The target is the rosid sister chromatid cohesion protein PDS5 homolog A, possibly one domain of it: MDQSALQLVSEIGTNLRRQARPNKDFIVKSLRQAASSLSQLEQASSPEALKKLKPLTEAIVHGLLQHRDKDVRLLVAICVTEMFRVMAPEPPFVDKYLRDVFKLILSTFTELADTASPLFSRRAKIAETVARCKCCVIVGY

The starting design is a 67-residue minibinder: MDEFEELEDEVSDILSNGGDIESYAEVFEVMLDFIDKNDDDDDFDFSEFFELIRDELQQFLEFLEEQ

Predicted structure:
């Protein structure tokens, strides 16, 4: 069951890397699909899971971490948070990228917290995504 | 006292009265400052920092869900 979701995540990462200059709409659609597929995965830290996630982690570190669009960076942070959950306690990125990845996550969630008005739609979107991911893995079983 | 333990204590102090949006913003800024302070430390232990980030992100996401 989870093998199909892992394979889809791998294909999404590969497709993001294949295009030289993907437009924002393709990136956004791809990252939403990746977040949805990642949300279906149980925590399963294994070499096989890491290998399947690698195309997406490489797409993220080679262009998406510093993307100019805040919506893209938010979706990246969501995908990364899901990958940390799936691979816990092992980080899904090689050590040399971890500082940049943590800075992205922290700055993105700092910005979300700073701009949290009752009407901020992305805040509601993140909460909806967390509910769909089923936080049983996150609360530590 | 080691620097990571000081970070954990500061995070705990910020959240000691329960979490609100401003408290979580401060927590994430403190954690961001911590990683920036250790930017050139080749011996930075990401394992402990990863656990803290995961725990605090989880708490924040649960807070948002309750809103």

The binder's second and third helices lie against a largely helical surface of the target. Target residues Phe102, Leu106 and Phe109 form a hydrophobic strip, with the basic Arg99 and Lys103 at one end and Val130 and Ala131 nearby. Below, mutated residues belong to the binder and the partners they touch to the target. All structures and binding outcomes come from computational prediction, not experiment.

## Mutant 1

The mutations are Phe28 to Ile, Ile35 to Val and Leu57 to Lys. Phe28 rests on target Phe109 and Thr110, Ile35 on Arg99, Phe102 and Lys103, and Leu57 on Ile105 and Phe109. Predicted affinity is lower than for the starting design, and no reliable pose emerges. Smaller side chains and a charge on the hydrophobic face could each contribute.

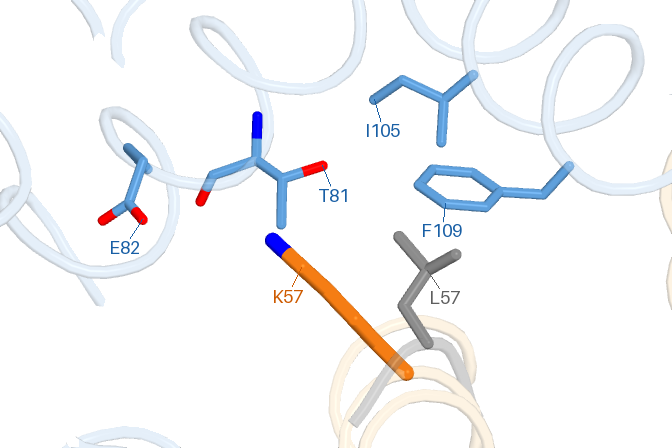
Leu57 to Lys is overlaid on the earlier pose near target Ile105 and Phe109, with the old side chain gray, the new one orange and target residues blue. Each close-up shows one of several predicted models, with close polar atoms joined by dashes; a bond that most other predictions lack is treated as absent in the text.

## Mutant 2

This mutant combines Ala25 to Tyr, Ile35 to Asp and Phe60 to Leu. Ala25 grazes target Thr110, Ala113 and Asp114, Ile35 lies beside Phe102, and Phe60 covers Phe109, Leu112 and Ala113. The calculation disfavors the set and leaves its placement uncertain. Aspartate may be a poor substitute for nonpolar packing, though its effect is not isolated.

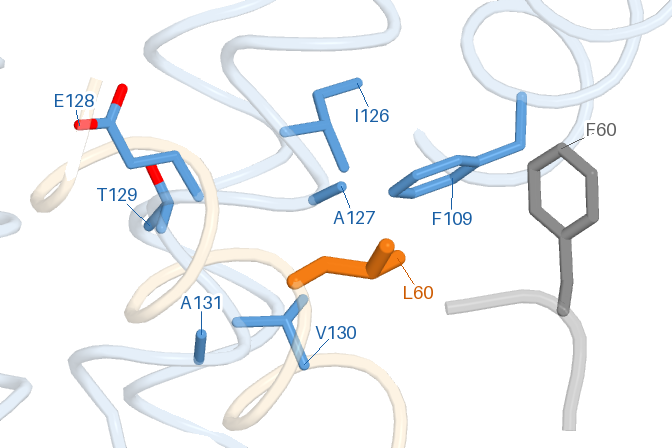
Phe60 to Leu is overlaid on the earlier pose near target Phe109, Ala127 and Val130.

## Mutant 3

The changes are Phe28 to Tyr, Met31 to Thr and Asp39 to Trp. Phe28 and Met31 meet the strip at target Phe109 and Leu106, while loop residue Asp39 forms a salt bridge with Lys103 and a backbone hydrogen bond to Arg99. The mutant scores below the starting design, without a dependable pose. Added polarity along the strip is one possible cause.

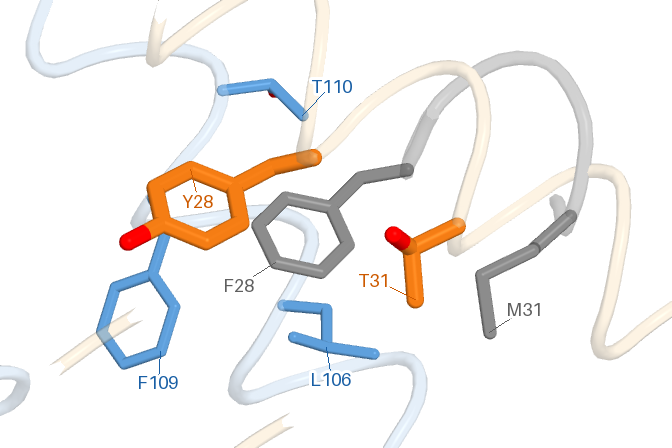
Phe28 to Tyr and Met31 to Thr are shown with target Leu106, Phe109 and Thr110.

## Mutant 4

Glu3 to Ala alters the first helix, at a position with no steady target contact. Predicted affinity is higher, and this mutant becomes the current lead.

Ala3 also stays off the target, but the pose shifts. Binder Phe50 leaves target Phe84 for Val130, and Leu57 gains Ala127 and Val130, while Ile53 loses Phe102 and Phe60 loses Ala113. The benefit appears indirect, and the contacts do not explain how it arises.

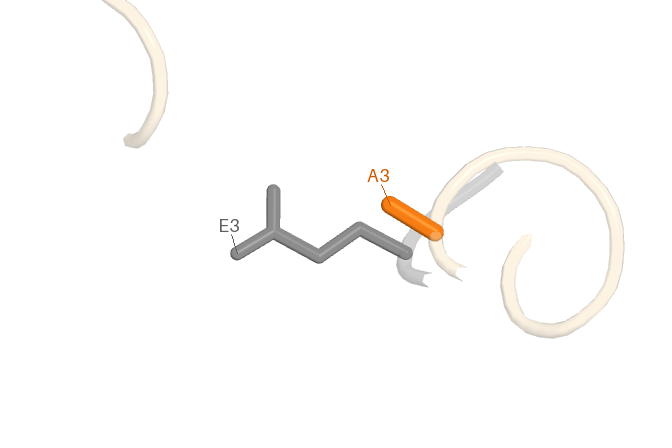
Glu3 to Ala is shown with the old binder overlaid on the new pose and no target residue close enough to draw.

## Mutant 5

Leu64 to Arg replaces a residue that only brushes target Phe120. The mutation is expected to hurt. Arg64 does lie against Phe120, but that contact may not repay the cost of placing a charge beside a nonpolar surface.

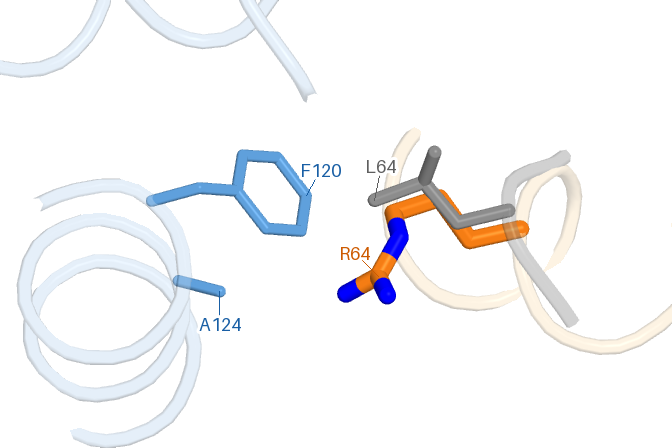
Leu64 to Arg is shown with target Phe120 and Ala124.

## Mutant 6

Val27 to Ala is paired with Ile53 to Val. Val27 has no persistent partner, and Ile53 touches target Leu106. Predicted affinity is far lower, and the complex is poorly defined. Trimming both side chains may loosen the binder's own packing, but neither is tested alone.

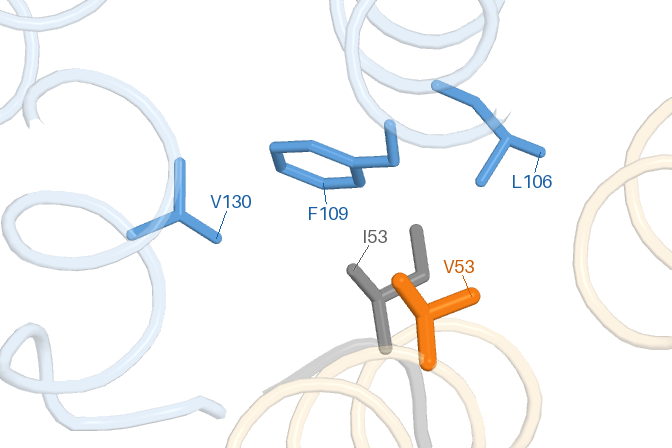
Ile53 to Val is shown with target Leu106, Phe109 and Val130.

## Mutant 7

The mutations are Ile21 to Ala, Ile35 to Val and Arg54 to Lys. Ile21 touches target Ala113, Ile35 spans Arg99, Phe102 and Lys103, and Arg54 contacts Ala131 and hydrogen-bonds to the Cys133 backbone. A weaker binder is expected. Ala21 and Lys54 keep their partners, and Lys54 adds Val130, but Val35 no longer reaches Phe102. Reduced hydrophobic coverage is a plausible reason.

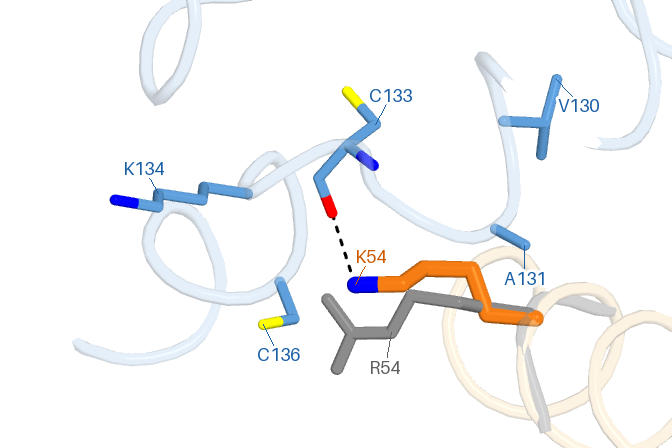
Arg54 to Lys is shown with target Val130, Ala131 and Cys133.

## Mutant 8

Asp39 to Asn accompanies Phe46 to His. Asp39 pairs with target Lys103, and Phe46 sits against Leu98, Arg99 and Phe102. The calculation strongly disfavors the pair and finds no trustworthy pose. A polar imidazole probably suits this patch poorly, although the lost charge is not tested separately here.

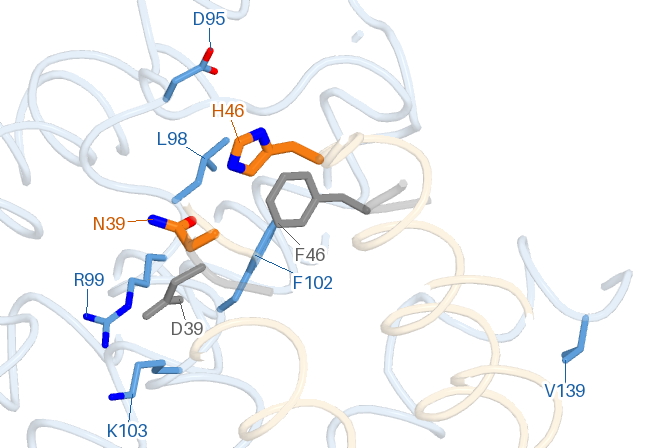
Phe46 to His and Asp39 to Asn are shown with target Leu98, Arg99, Phe102 and Lys103.

## Mutant 9

This set comprises Asp39 to Glu, Ser47 to Glu and Arg54 to Leu. Asp39 engages target Arg99 and Lys103, while Ser47 and Arg54 hydrogen-bond to the backbones of Gly140 and Cys133, respectively. It scores far below the current lead, with no settled pose. Neither Glu47 nor Leu54 is a good side-chain donor to backbone carbonyls, which may matter.

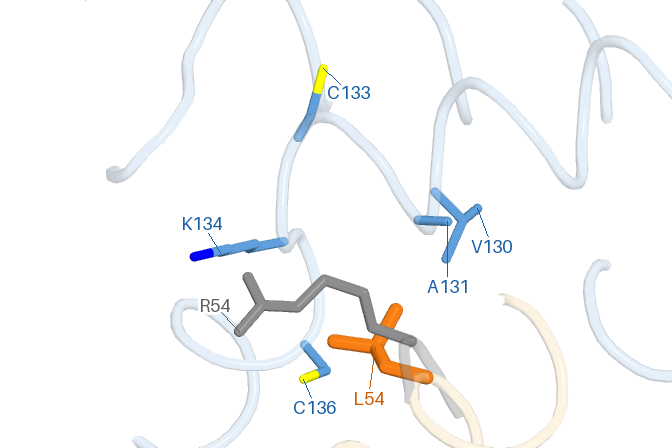
Arg54 to Leu is shown with target Val130, Ala131 and Cys133.

## Mutant 10

The mutations are Asp36 to Glu and Leu61 to Val. Asp36 forms a salt bridge with target Lys103, and Leu61 contacts Ala127 and Glu128. Predicted affinity is lower.

Val61 keeps its partners, but Glu36 touches Lys103 without the salt bridge. Binder Ile35 also loses Lys103, and Gln58 loses its hydrogen bond to the target Ala131 backbone. The longer acid may fit the lysine less well.

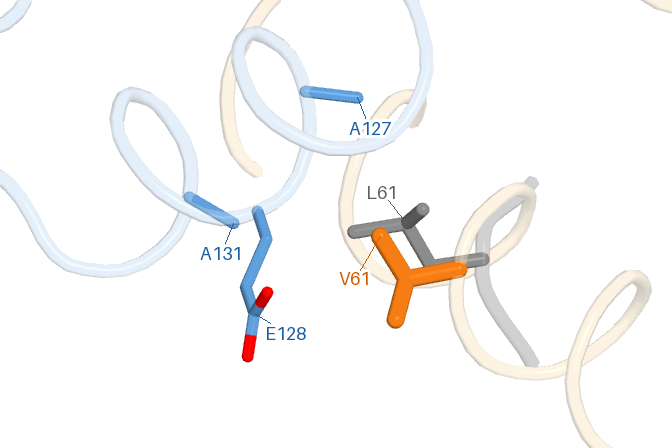
Leu61 to Val is shown with target Ala127, Glu128 and Ala131.

## Mutant 11

Phe46 to Met is combined with Phe60 to Tyr. Phe46 covers target Leu98, Arg99 and Phe102, and Phe60 touches Leu112. Together they are expected to hurt.

Met46 keeps its contacts and adds Val139, and Tyr60 adds a hydrogen bond to the Leu112 backbone, while binder Gln58 loses its bond to Ala131. Flexible methionine may pack less firmly than a ring, but the contacts give no clear explanation.

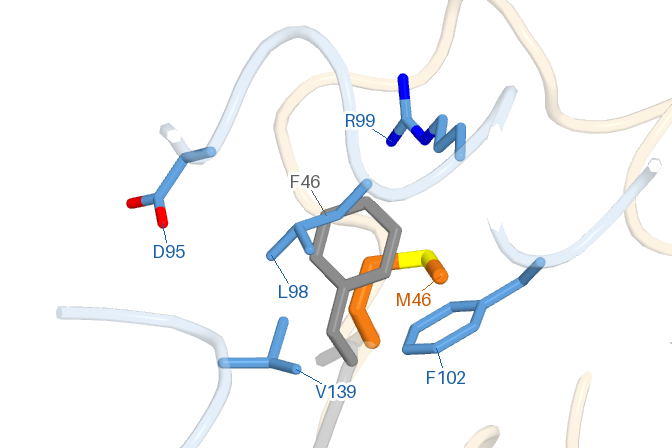
Phe46 to Met is shown with target Leu98, Arg99, Phe102 and Val139.

## Mutant 12

The changes are Leu32 to Val, Asp36 to Val and Phe60 to Met. Leu32 lies across target Lys103, Leu106 and Ser107, Asp36 pairs with Lys103, and Phe60 meets Leu112. A much weaker binder is expected, and its position is unresolved. Valine cannot form the salt bridge, and adding β-branched residues may destabilize the second helix.

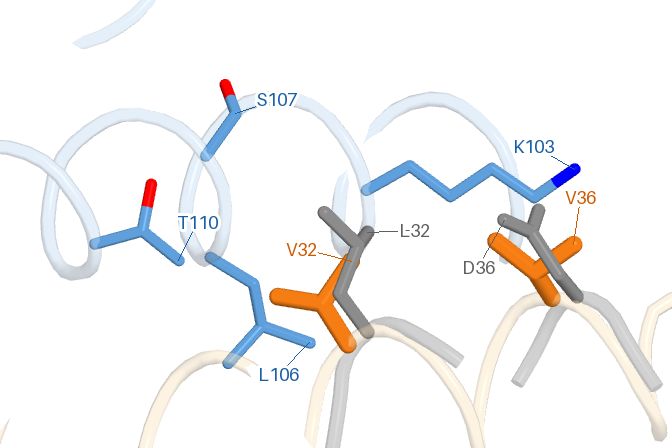
Leu32 to Val and Asp36 to Val are overlaid on the earlier pose near target Lys103, Leu106 and Ser107.

## Mutant 13

Ile35 to His changes only the residue lying against target Arg99, Phe102 and Lys103. Predicted affinity is much lower, and no reliable pose remains. The position seems to need a nonpolar side chain of isoleucine's size, consistent with the earlier mutants carrying Val or Asp there.

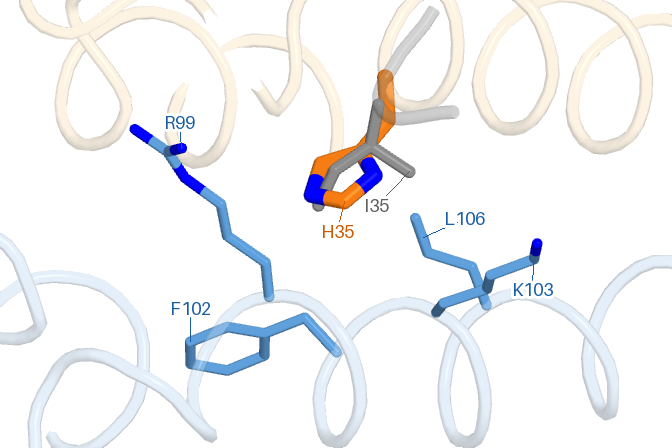
Ile35 to His is shown with target Arg99, Phe102, Lys103 and Leu106.

## Mutant 14

This mutant carries Glu29 to Arg, Phe50 to Val and Ile53 to Val. Glu29 touches target Thr110, Phe50 contacts Phe102, Val130, Cys133 and Cys135, and Ile53 meets Leu106. It is strongly favored by the calculation and becomes the current lead.

Arg29 stays on Thr110, Val50 keeps only Phe102, and Val53 touches both Phe102 and Leu106. Binder Phe28 gains Leu106 as Met31 loses it, and Ile35 gives up Arg99 and Phe102. Smaller side chains may let the third helix seat better, while Arg29 reduces the binder's negative charge. No mutation can be credited alone, and the contrast with mutant 6 suggests that the effect of Val53 depends on its companions.

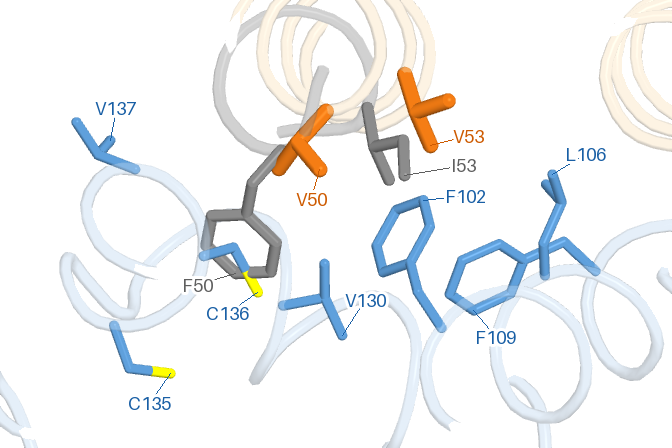
Phe50 to Val and Ile53 to Val are shown with target Phe102, Leu106, Phe109 and Val130.

## Mutant 15

Gln58 to Asp is paired with Phe60 to Tyr. Gln58 hydrogen-bonds to the target Ala131 backbone, and Phe60 rests on Leu112. This mutant scores above the current lead and replaces it.

Asp58 only skims Ala131 and Arg132, while Tyr60 keeps its packing and bonds to the Leu112 backbone. Binder Phe28 gains Leu112, and Leu61 gains Arg132. The new hydrogen bond and an acid near Arg132 may both help, but mutant 11 shows that Tyr60 does not guarantee a predicted gain.

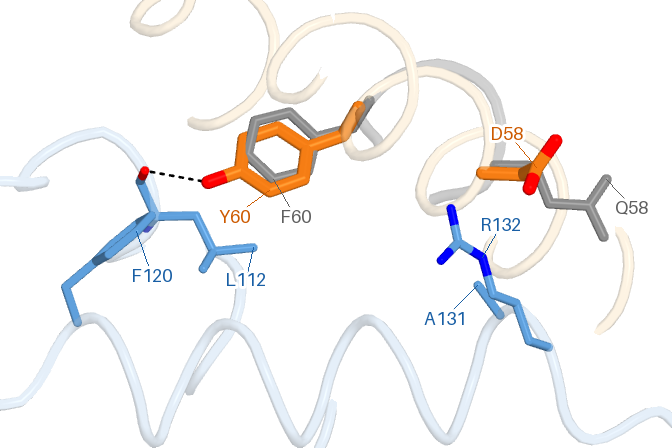
Phe60 to Tyr and Gln58 to Asp are shown with target Leu112, Phe120, Ala131 and Arg132.

## Mutant 16

The mutations are Asp39 to Gln and Phe63 to Leu. Asp39 engages target Arg99 and Lys103, whereas Phe63 has no lasting contact. Predicted affinity is essentially unchanged, so the current lead stands.

Gln39 keeps the backbone bond to Arg99 but loses Lys103, and Leu63 remains off the target. New contacts, including binder Arg29 to the target Thr110 backbone, may compensate.

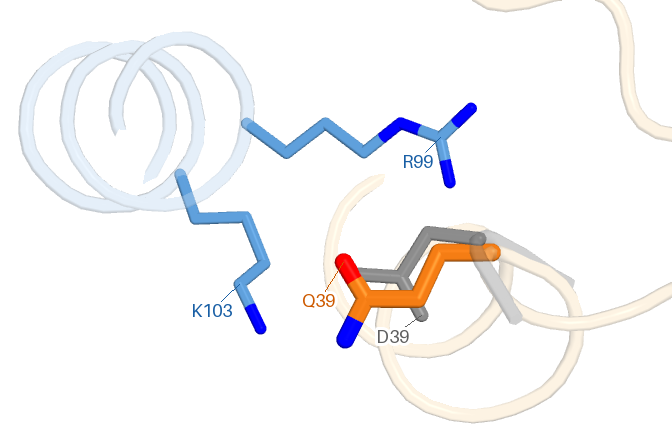
Asp39 to Gln is shown with target Arg99 and Lys103.

## Mutant 17

Phe49 to Tyr adds a hydroxyl to a ring lying on target Phe102 and Leu106. The calculation disfavors it. Tyr49 retains both partners, but binder Val53 loses Leu106 and Phe109, suggesting that the hydroxyl disturbs neighboring hydrophobic packing.

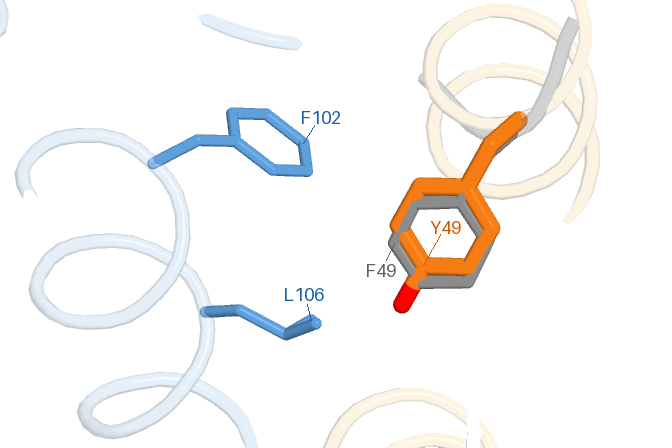
Phe49 to Tyr is shown with target Phe102 and Leu106.

## Mutant 18

This set joins Ile35 to His, Phe49 to His and Leu64 to Arg. Ile35 touches target Lys103, Phe49 covers Phe102 and Leu106, and Leu64 grazes Phe120. It is expected to be a far weaker binder, and its pose is indeterminate. His35 and Arg64 were each disfavored alone in an earlier lead, and His49 probably adds unwelcome polarity on the strip.

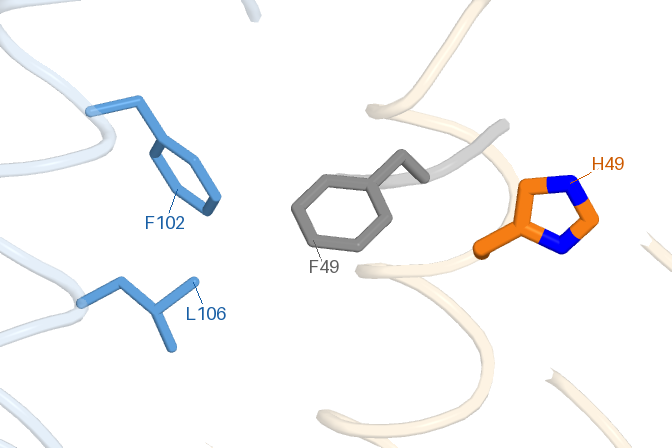
Phe49 to His is overlaid on the earlier pose near target Phe102 and Leu106.

## Mutant 19

Asp39 to Gln, made alone, replaces an acid that contacts target Arg99 and Lys103. The mutant scores level with the current lead and is not carried forward. Gln39 loses the salt bridge but keeps the backbone bond to Arg99, while binder Phe44 gains Arg99 and Val50 gains Val139. The charge appears dispensable here, perhaps because binder Asp36 also pairs with Lys103.

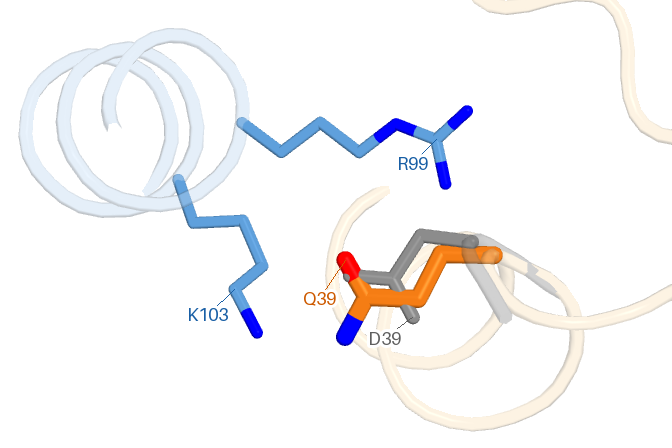
Asp39 to Gln is shown with target Arg99 and Lys103.

## Final design

The best design is mutant 15: MDAFEELEDEVSDILSNGGDIESYAEVFRVMLDFIDKNDDDDDFDFSEFVELVRDELDQYLEFLEEQ

It carries Glu3 to Ala, Glu29 to Arg, Phe50 to Val, Ile53 to Val, Gln58 to Asp and Phe60 to Tyr. Its predicted affinity is far higher than that of the starting design, and its interface is modelled with confidence.

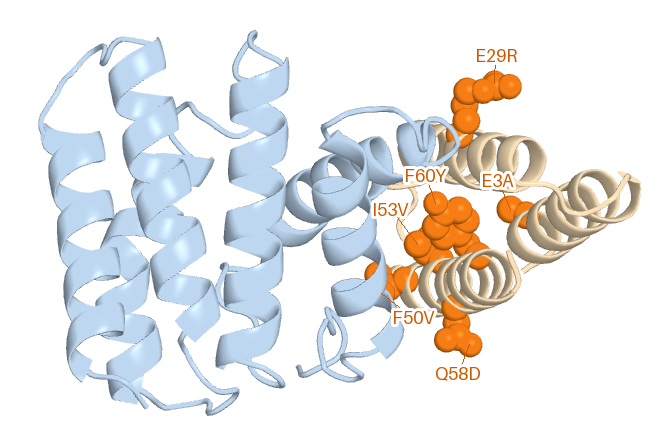
The final complex is shown with the target pale blue, the binder pale orange and the side chains that differ from the start as orange spheres.

The predictions favor nonpolar coverage of target Phe102, Leu106 and Phe109. Binder Phe28, Phe46 and Phe49 supply rings, Leu32 and Leu57 add aliphatic bulk, and Ile35 lies against Lys103. Small valines at binder positions 50 and 53 are favored together with Arg29.

Around this core, the favored design uses polar side chains that reach specific target partners. Asp36 pairs with Lys103 and Glu65 with Arg132, while Arg54 bonds to the Val130 and Cys133 backbones and Tyr60, introduced with Asp58, to that of Leu112. Binder position 39 accepts Asp or Gln, and Ala is preferred to Glu at position 3, away from the interface.

The clearest substitutions to avoid are His35, Tyr49 and Arg64, each disfavored on its own. Combinations that put polar groups on the hydrophobic face, or that replace Phe46 or Asp36, are also predicted to bind more weakly, although the individual causes are less certain.